# Designing a nanobody against holo-[acyl-carrier-protein] synthase

The target is holo-[acyl-carrier-protein] synthase from Abyssicoccus albus, possibly just one domain of it. The binder is a nanobody, whose binding loops are called CDR1, CDR2 and CDR3.

Target sequence: MIVGVGTDITTVSRFERIIEKNARFAAKILTPSELSVYNDKKGMNQLQYLAGRFAVKEAVAKAFGTGIGELNFQHIECLNNELGAPIVNVINNRIDSRYHNLMIHASISHNEDQVVAFVVIEEECVE

Starting nanobody: EVQLVESGGGVVQPGGSLRLSCVASRIDFDLTRMAWYRQTPGNQRDWLATITYQSDTYYADSVKGRFTVSRDNAKNTVYLQMNSLRPEDTALYYCRDRINQYWGQGTLVTVSS

A model of the two together, with the target as the first chain:
Amino acid sequence: MIVGVGTDITTVSRFERIIEKNARFAAKILTPSELSVYNDKKGMNQLQYLAGRFAVKEAVAKAFGTGIGELNFQHIECLNNELGAPIVNVINNRIDSRYHNLMIHASISHNEDQVVAFVVIEEECVE
Amino acid sequence: EVQLVESGGGVVQPGGSLRLSCVASRIDFDLTRMAWYRQTPGNQRDWLATITYQSDTYYADSVKGRFTVSRDNAKNTVYLQMNSLRPEDTALYYCRDRINQYWGQGTLVTVSS
């Protein structure tokens, strides 16, 4: 059953301006694992990665319909599988059980200055 | 360093209105998520409202329809318009930066009959 859908579009260059003035900003958005990937990237690829993960986390928040509740962006992790597809998980031991049975599907696309994320959240009912 | 300064609290009669302000001294304000909470003595802080960097808004059921959150990025300010105030709205009101996880110092709202 689909619980919700969300989308977010953002401008990559505004992240460049923020990172130039506040280098710690990326670590506020990205989980430690995401930050490791970010740090291995350079130039526009690095900025697109940050903007993409930000957009995914905003889209997840919209898909929940409560604007994220008690989740922080550090509680939402988007990494890539071996095929390069985004894999999104909620990671926080303090979050109640309603997040345990959710599957979060994401797609990310970008051009030179914009990133769009689209998210579908579904609850698997195996009954 | 980042500071969040709330203002606009005070004493008001039931049914009255107040507008709270929270000013942030941050260069990343345009990308942050801001929220309002309130706290009564001996209790946890209760979430009231959230506004995203794109100005989408979310509200707790207890304040939906009475409170409105808004932002002015040119002034690095978020607002909470509180209408139809009730004695149970008496609390210390906090703003919070949801990206950097900073809290303001709080502003007191008293709704007295």

The target's site includes helix residues R14, F15, I18, K21, F25, K28, I29, F54, E58, K62 and F73, strand residues D8 to T10, and loop residues N22 and G65 to G69. Numbering is sequential along each chain, not by an antibody scheme, and mutations are always in the binder. All structures and binding changes here are computed, not measured.

## Variant 1

Problem: Rank Y to L at position 58 (CDR2) against the starting design: which is predicted to bind more strongly?

Solution: The starting design, by far. Tyrosine lies against the target's G65, T66 and G67, while leucine only grazes G65. Binder R33 also loses contacts. Glycines leave backbone exposed, which a flat ring probably covers better than a branched chain.

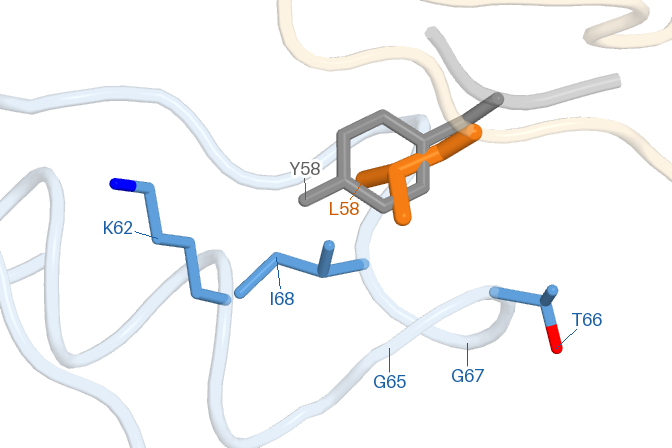
Y to L at position 58 by target G65 to G67, with the old side chain gray, the new one orange and target residues blue. Throughout, dashed lines are the polar contacts of just the one model drawn; the description keeps to bonds found in a majority of the models.

## Variant 2

Problem: Would predicted binding be better or worse after L to T at position 31 (CDR1), Y to F at 53 (CDR2) and N to T at 100 (CDR3)?

Solution: Much worse, with no reliable pose. In the starting design, L31 nestles among target R14, F15, I18, F25 and F54, Y53 hydrogen-bonds to target D8, and N100 brushes target K28. Shrinking a hydrophobic anchor or removing the tyrosine hydroxyl could each be costly, but their effects cannot be separated.

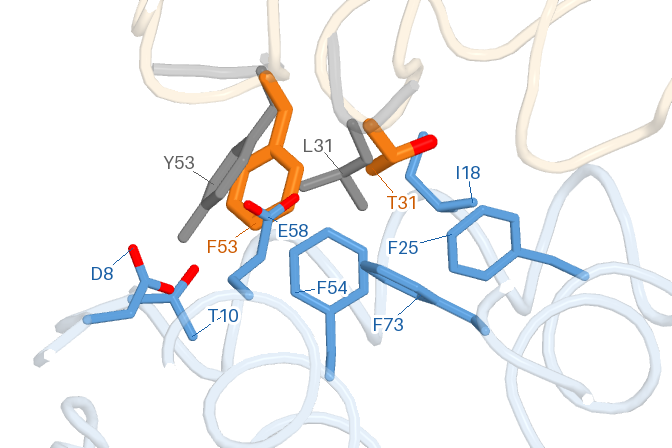
L to T at 31 and Y to F at 53, overlaid on the earlier pose near target D8, F25 and F54.

## Variant 3

Problem: Are Y to T at position 53 and Y to S at 58, both in CDR2, predicted to strengthen or weaken binding?

Solution: To weaken it greatly, leaving the placement uncertain. Y53 rests against target D8, T10, R14, F54 and E58, and Y58 covers the glycine loop. Small hydroxyl side chains presumably cannot span what the rings do.

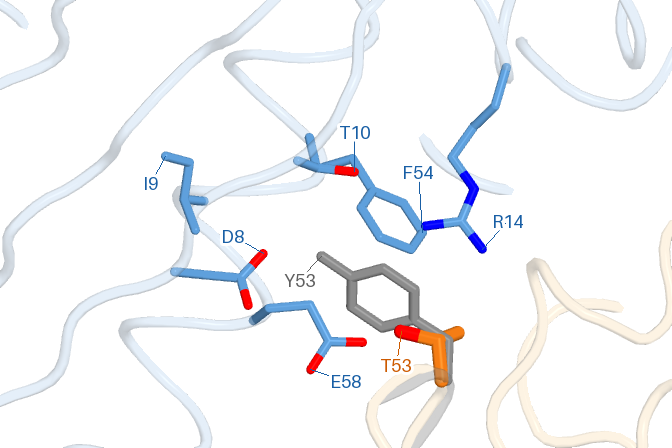
Y to T at 53, overlaid on the earlier pose near target D8, R14 and F54.

## Variant 4

Problem: With I to L at position 99 (CDR3), would the binder be expected to lose grip?

Solution: Yes, severely, and no dependable pose emerges. Isoleucine sits against target I29 and F73. Leucine is equally large and oily but branches farther from the backbone, so shape may matter here.

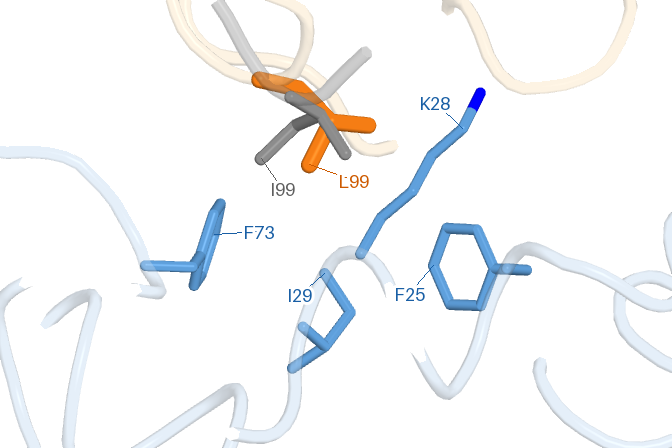
I to L at 99 near target I29 and F73.

## Variant 5

Problem: Rank R to Y at position 33 (CDR1) against the running best: which is predicted to bind more strongly?

Solution: The running best, by a wide margin. Arginine forms a salt bridge with target E58, touches F73 and hydrogen-bonds to the G67 backbone. The variant has no trustworthy pose, perhaps because a bulky, rigid ring fits this space poorly.

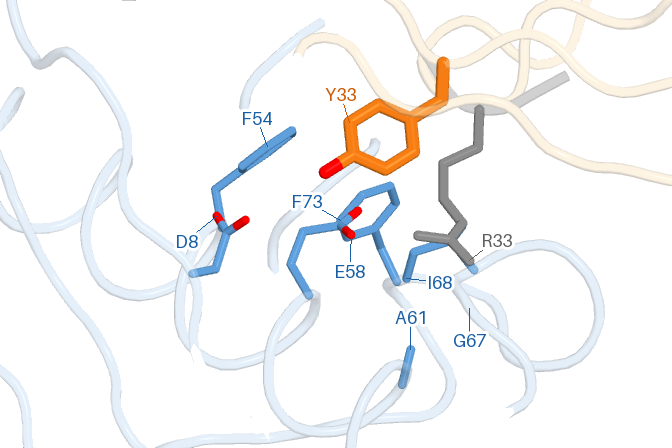
R to Y at 33 near target E58, G67 and F73.

## Variant 6

Problem: Would predicted binding be better or worse after L to I at position 31 and R to P at 33 (both CDR1), plus Q to R at 54 (CDR2)?

Solution: Better, and all three are carried forward. I31 keeps the hydrophobic cluster except for target F15. P33 gives up the salt bridge but packs against target I68 and F73. R54 retains a hydrogen bond to the target's I9 backbone and adds packing there.

The binder's framework also engages: Y37 bonds to the target's G69 backbone, and W47 meets T66 and G69. Compact proline may let the loop approach, though no mutation can be credited alone.

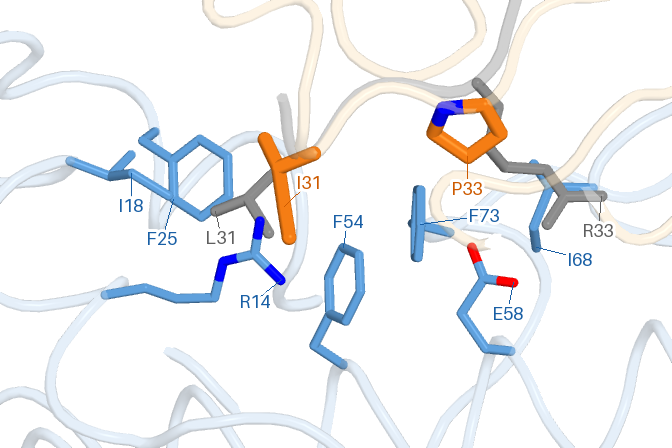
L to I at 31 and R to P at 33 near target F25, I68 and F73.

## Variant 7

Problem: Is Y to T at position 58 predicted to strengthen or weaken binding?

Solution: To weaken it sharply. Tyrosine now spans target K62 and G65 to G67, whereas threonine makes no lasting contact. Binder P33 and T50 also lose loop contacts, suggesting that the ring steadies its neighbors.

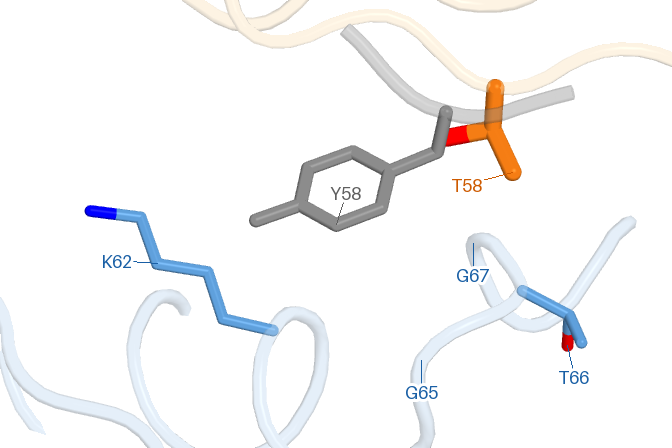
Y to T at 58 near target K62 and G65 to G67.

## Variant 8

Problem: With I to F at position 31, R to Y at 54 and I to T at 99, would the binder be expected to lose grip?

Solution: Yes, markedly, and its position becomes unclear. Phenylalanine may crowd the cluster that holds I31, and tyrosine replaces the arginine lying along target I9. Threonine offers less hydrophobic surface to target F25, K28, I29 and F73. Any of these could contribute.

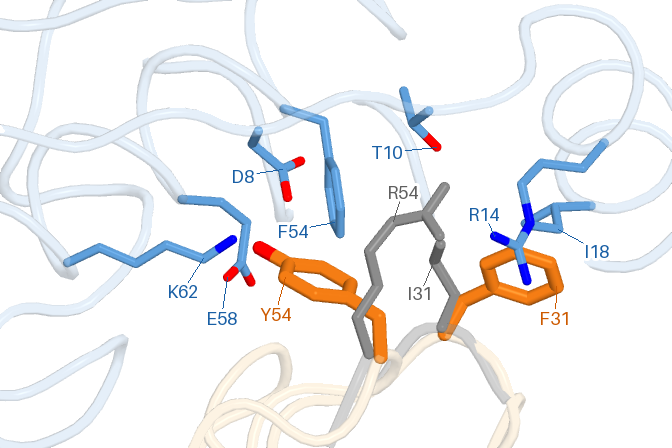
I to F at 31 and R to Y at 54, overlaid on the earlier pose near target R14, I18 and F54.

## Variant 9

Problem: Rank Q to P at position 101 (CDR3) against the running best: which is predicted to bind more strongly?

Solution: The running best, by far. Glutamine only skims target N72 and proline makes no stable contact, which hardly explains the drop. Binder R98 loses its bond to the target's L71 backbone, so proline may distort CDR3.

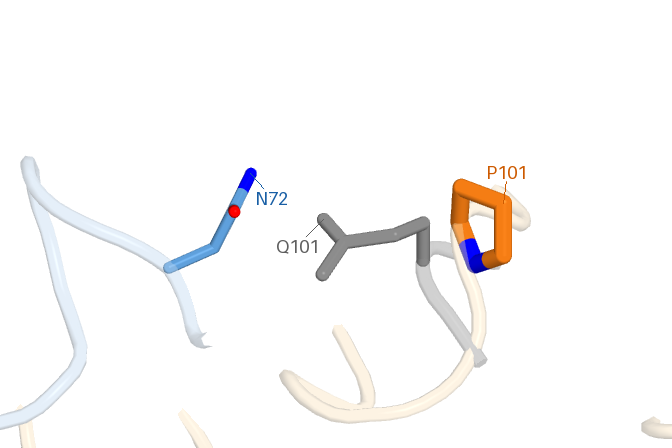
Q to P at 101 near target N72.

## Variant 10

Problem: Would predicted binding be better or worse after T to Q at position 50 and T to Y at 52 (both CDR2), plus N to L at 100?

Solution: Far worse, without a convincing pose. T50 hydrogen-bonds to the target's T66 backbone, T52 lightly touches target E58 and K62, and N100 bonds to target K28. The larger CDR2 residues may crowd the interface, and leucine's side chain cannot hydrogen-bond.

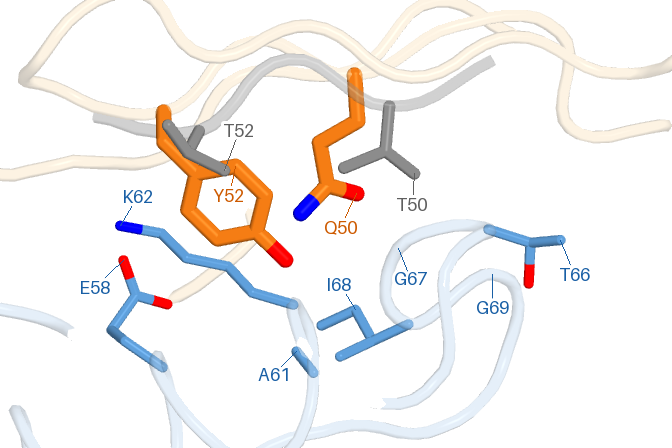
T to Q at 50 and T to Y at 52 near target E58, K62 and T66.

## Variant 11

Problem: Is T to D at position 52 predicted to strengthen or weaken binding?

Solution: Neither; predicted binding stays about the same, and threonine is kept. Its faint contacts give way to a negative charge close to target E58. Nearby target K62 may offset that repulsion.

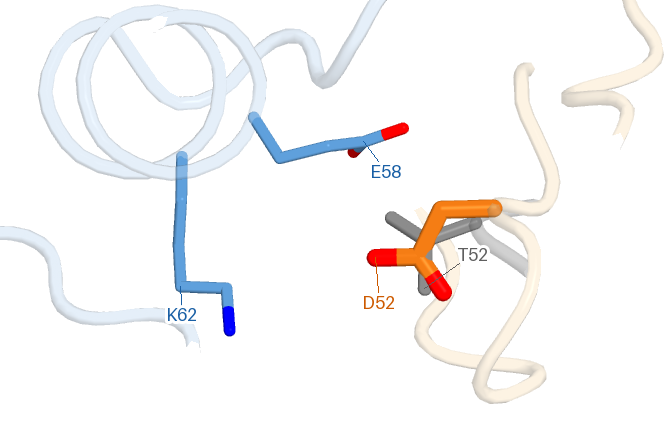
T to D at 52 near target E58 and K62.

## Variant 12

Problem: With T to N at position 52, would the binder be expected to lose grip?

Solution: No, its predicted grip tightens, and this becomes the running best. Asparagine hydrogen-bonds to and packs against target E58, which threonine barely reaches. Binder I31 and Y53 also regain target F15 and T10, respectively. Asparagine resembles aspartate in shape but is a neutral hydrogen-bond donor, which probably explains their different results.

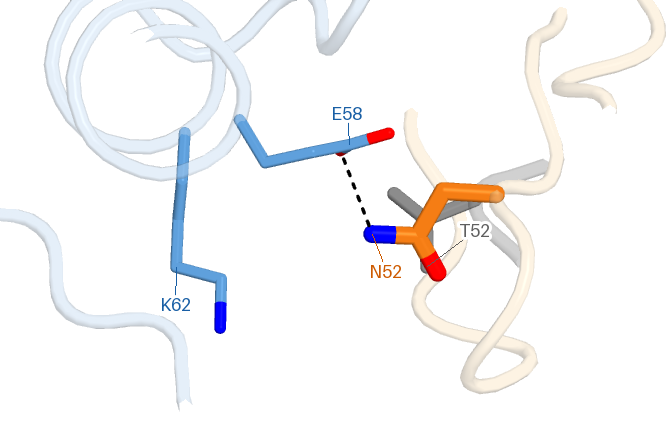
T to N at 52 near target E58 and K62.

## Variant 13

Problem: Rank R to Q at position 98 with Q to A at 101, both in CDR3, against the running best: which is predicted to bind more strongly?

Solution: The variant, so both mutations are carried forward. Arginine bonds to the backbone of target I68, G69 and L71, while glutamine holds only I68. Alanine makes no persistent contact. Binder R54 and D56 gain packing on target I9 and K62, but the framework lets go of G69. These contacts do not readily explain the improvement.

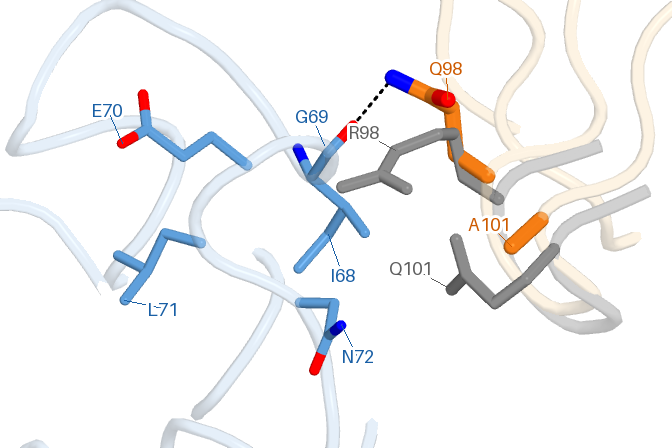
R to Q at 98 and Q to A at 101 near target I68 to N72.

## Variant 14

Problem: Would predicted binding be better or worse after Y to Q at position 53 and Y to L at 58?

Solution: Worse. Q53 preserves hydrogen bonds to target D8 and the I9 backbone but loses the ring's packing, including on R14 and F54. L58 misses target G67, and binder N52 releases target E58. Those remaining bonds apparently cannot make up for two missing rings.

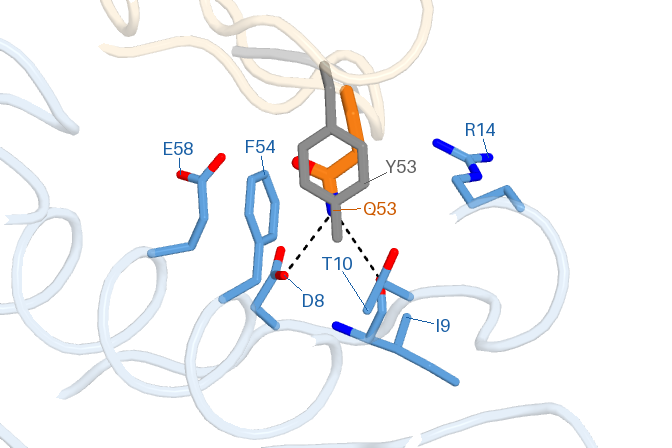
Y to Q at 53 near target D8, I9 and F54.

## Variant 15

Problem: Are I to L at position 31, P to R at 33 and N to S at 52 predicted to strengthen or weaken binding?

Solution: To weaken it greatly. L31 touches the same residues as isoleucine. R33 restores the salt bridge to target E58 but gives up I68, and the shorter S52 loses the hydrogen bond to E58. This hints that positions 33 and 52 matter most here, without isolating either.

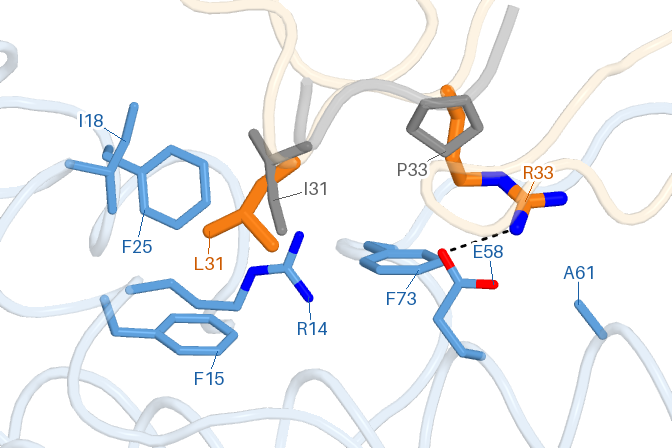
I to L at 31 and P to R at 33 near target F25, E58 and F73.

## Variant 16

Problem: With Y to T at position 58 in the current running best, would the binder be expected to lose grip?

Solution: Yes, though less than in variant 7. This time threonine touches target G65 and T66 and bonds to the T66 backbone. It still misses K62 and G67, probably for lack of reach.

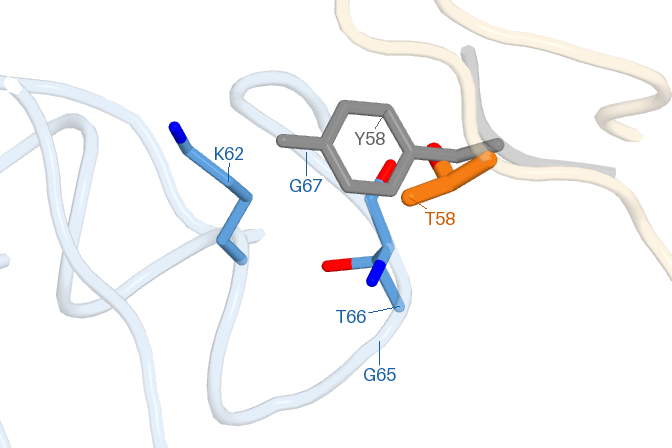
Y to T at 58 beside target K62 and G65 to G67.

## Variant 17

Problem: Rank Y to R at position 58 against the running best: which is predicted to bind more strongly?

Solution: The running best. Arginine reaches target K62, G65 and T66 but loses G67. A flexible chain may cover the loop less well, and its positive charge is a poor match for lysine.

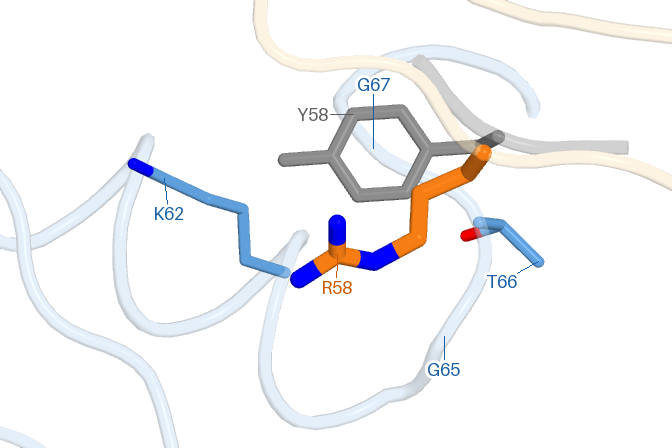
Y to R at 58 near target K62 and G65 to G67.

## Variant 18

Problem: Would predicted binding be better or worse after Y to F at position 58 and Q to R at 98?

Solution: Worse. Phenylalanine keeps tyrosine's packing partners, and arginine recovers backbone bonds to target G69 and L71, although binder R54 stops packing on target I9. The contacts offer no clear explanation, and either the missing hydroxyl or the returning arginine could be responsible.

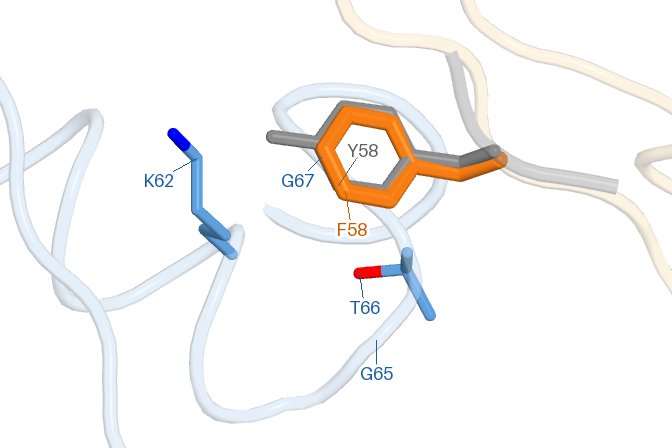
Y to F at 58 near target K62 and G65 to G67.

## Variant 19

Problem: Is D to P at position 56 (CDR2) predicted to strengthen or weaken binding?

Solution: To weaken it severely. Aspartate forms a salt bridge with target K62, despite lying near the like-charged D8. Proline scarcely meets K62, and binder N52 loses its packing on target E58. Both the lost charge and a stiffer loop probably contribute.

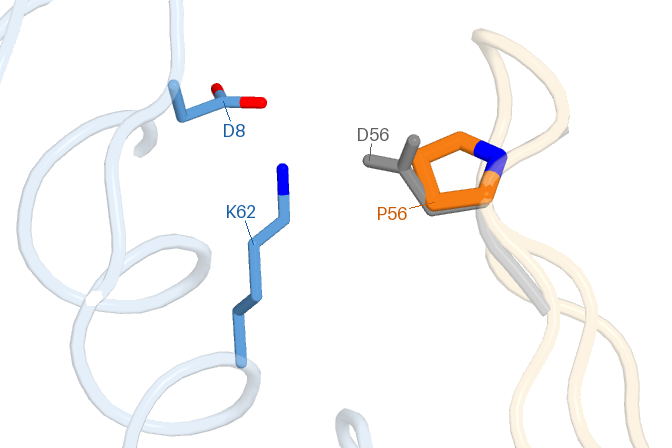
D to P at 56 near target D8 and K62.

## The final design

Variant 13 is the overall best, with a confidently modelled interface and much stronger predicted binding than the start. Its mutations leave it with I31, P33, N52, R54, Q98 and A101.

Final nanobody: EVQLVESGGGVVQPGGSLRLSCVASRIDFDITPMAWYRQTPGNQRDWLATINYRSDTYYADSVKGRFTVSRDNAKNTVYLQMNSLRPEDTALYYCRDQINAYWGQGTLVTVSS

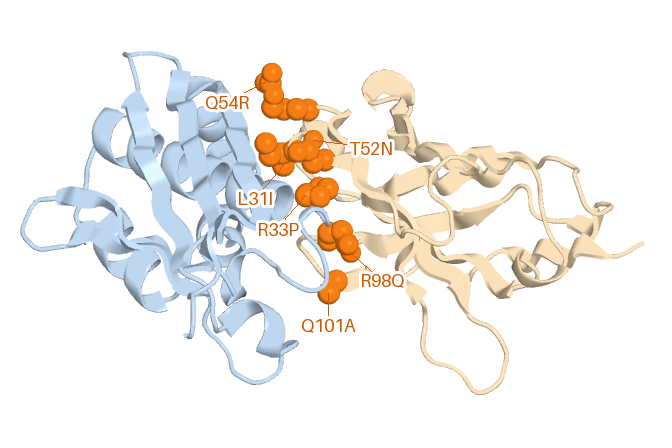
The final complex, with the target pale blue, the binder pale orange and side chains that differ from the start as orange spheres.

## What this target wants

The predictions favor tyrosines at binder positions 53 and 58. Y53 combines broad packing with hydrogen bonds to the target's D8 to T10 strand, while Y58 covers target K62 and the glycine loop. Branched hydrophobic residues suit two more anchors: I31 against target F15, I18, F25 and F54, and I99 against target I29 and F73.

Among polar contacts, the predictions favor a neutral donor, N52, for target E58 and an acid, D56, for target K62. P33 and Q98, which meet target I68, and R54, along target I9, are favored only as parts of combined changes.

They argue against replacing either tyrosine with a nonaromatic residue, and against tyrosine at 33, leucine at 99 and proline at 56 or 101. Extra salt bridges or hydrogen bonds do not by themselves improve predicted binding, which seems to depend on how well each side chain fits.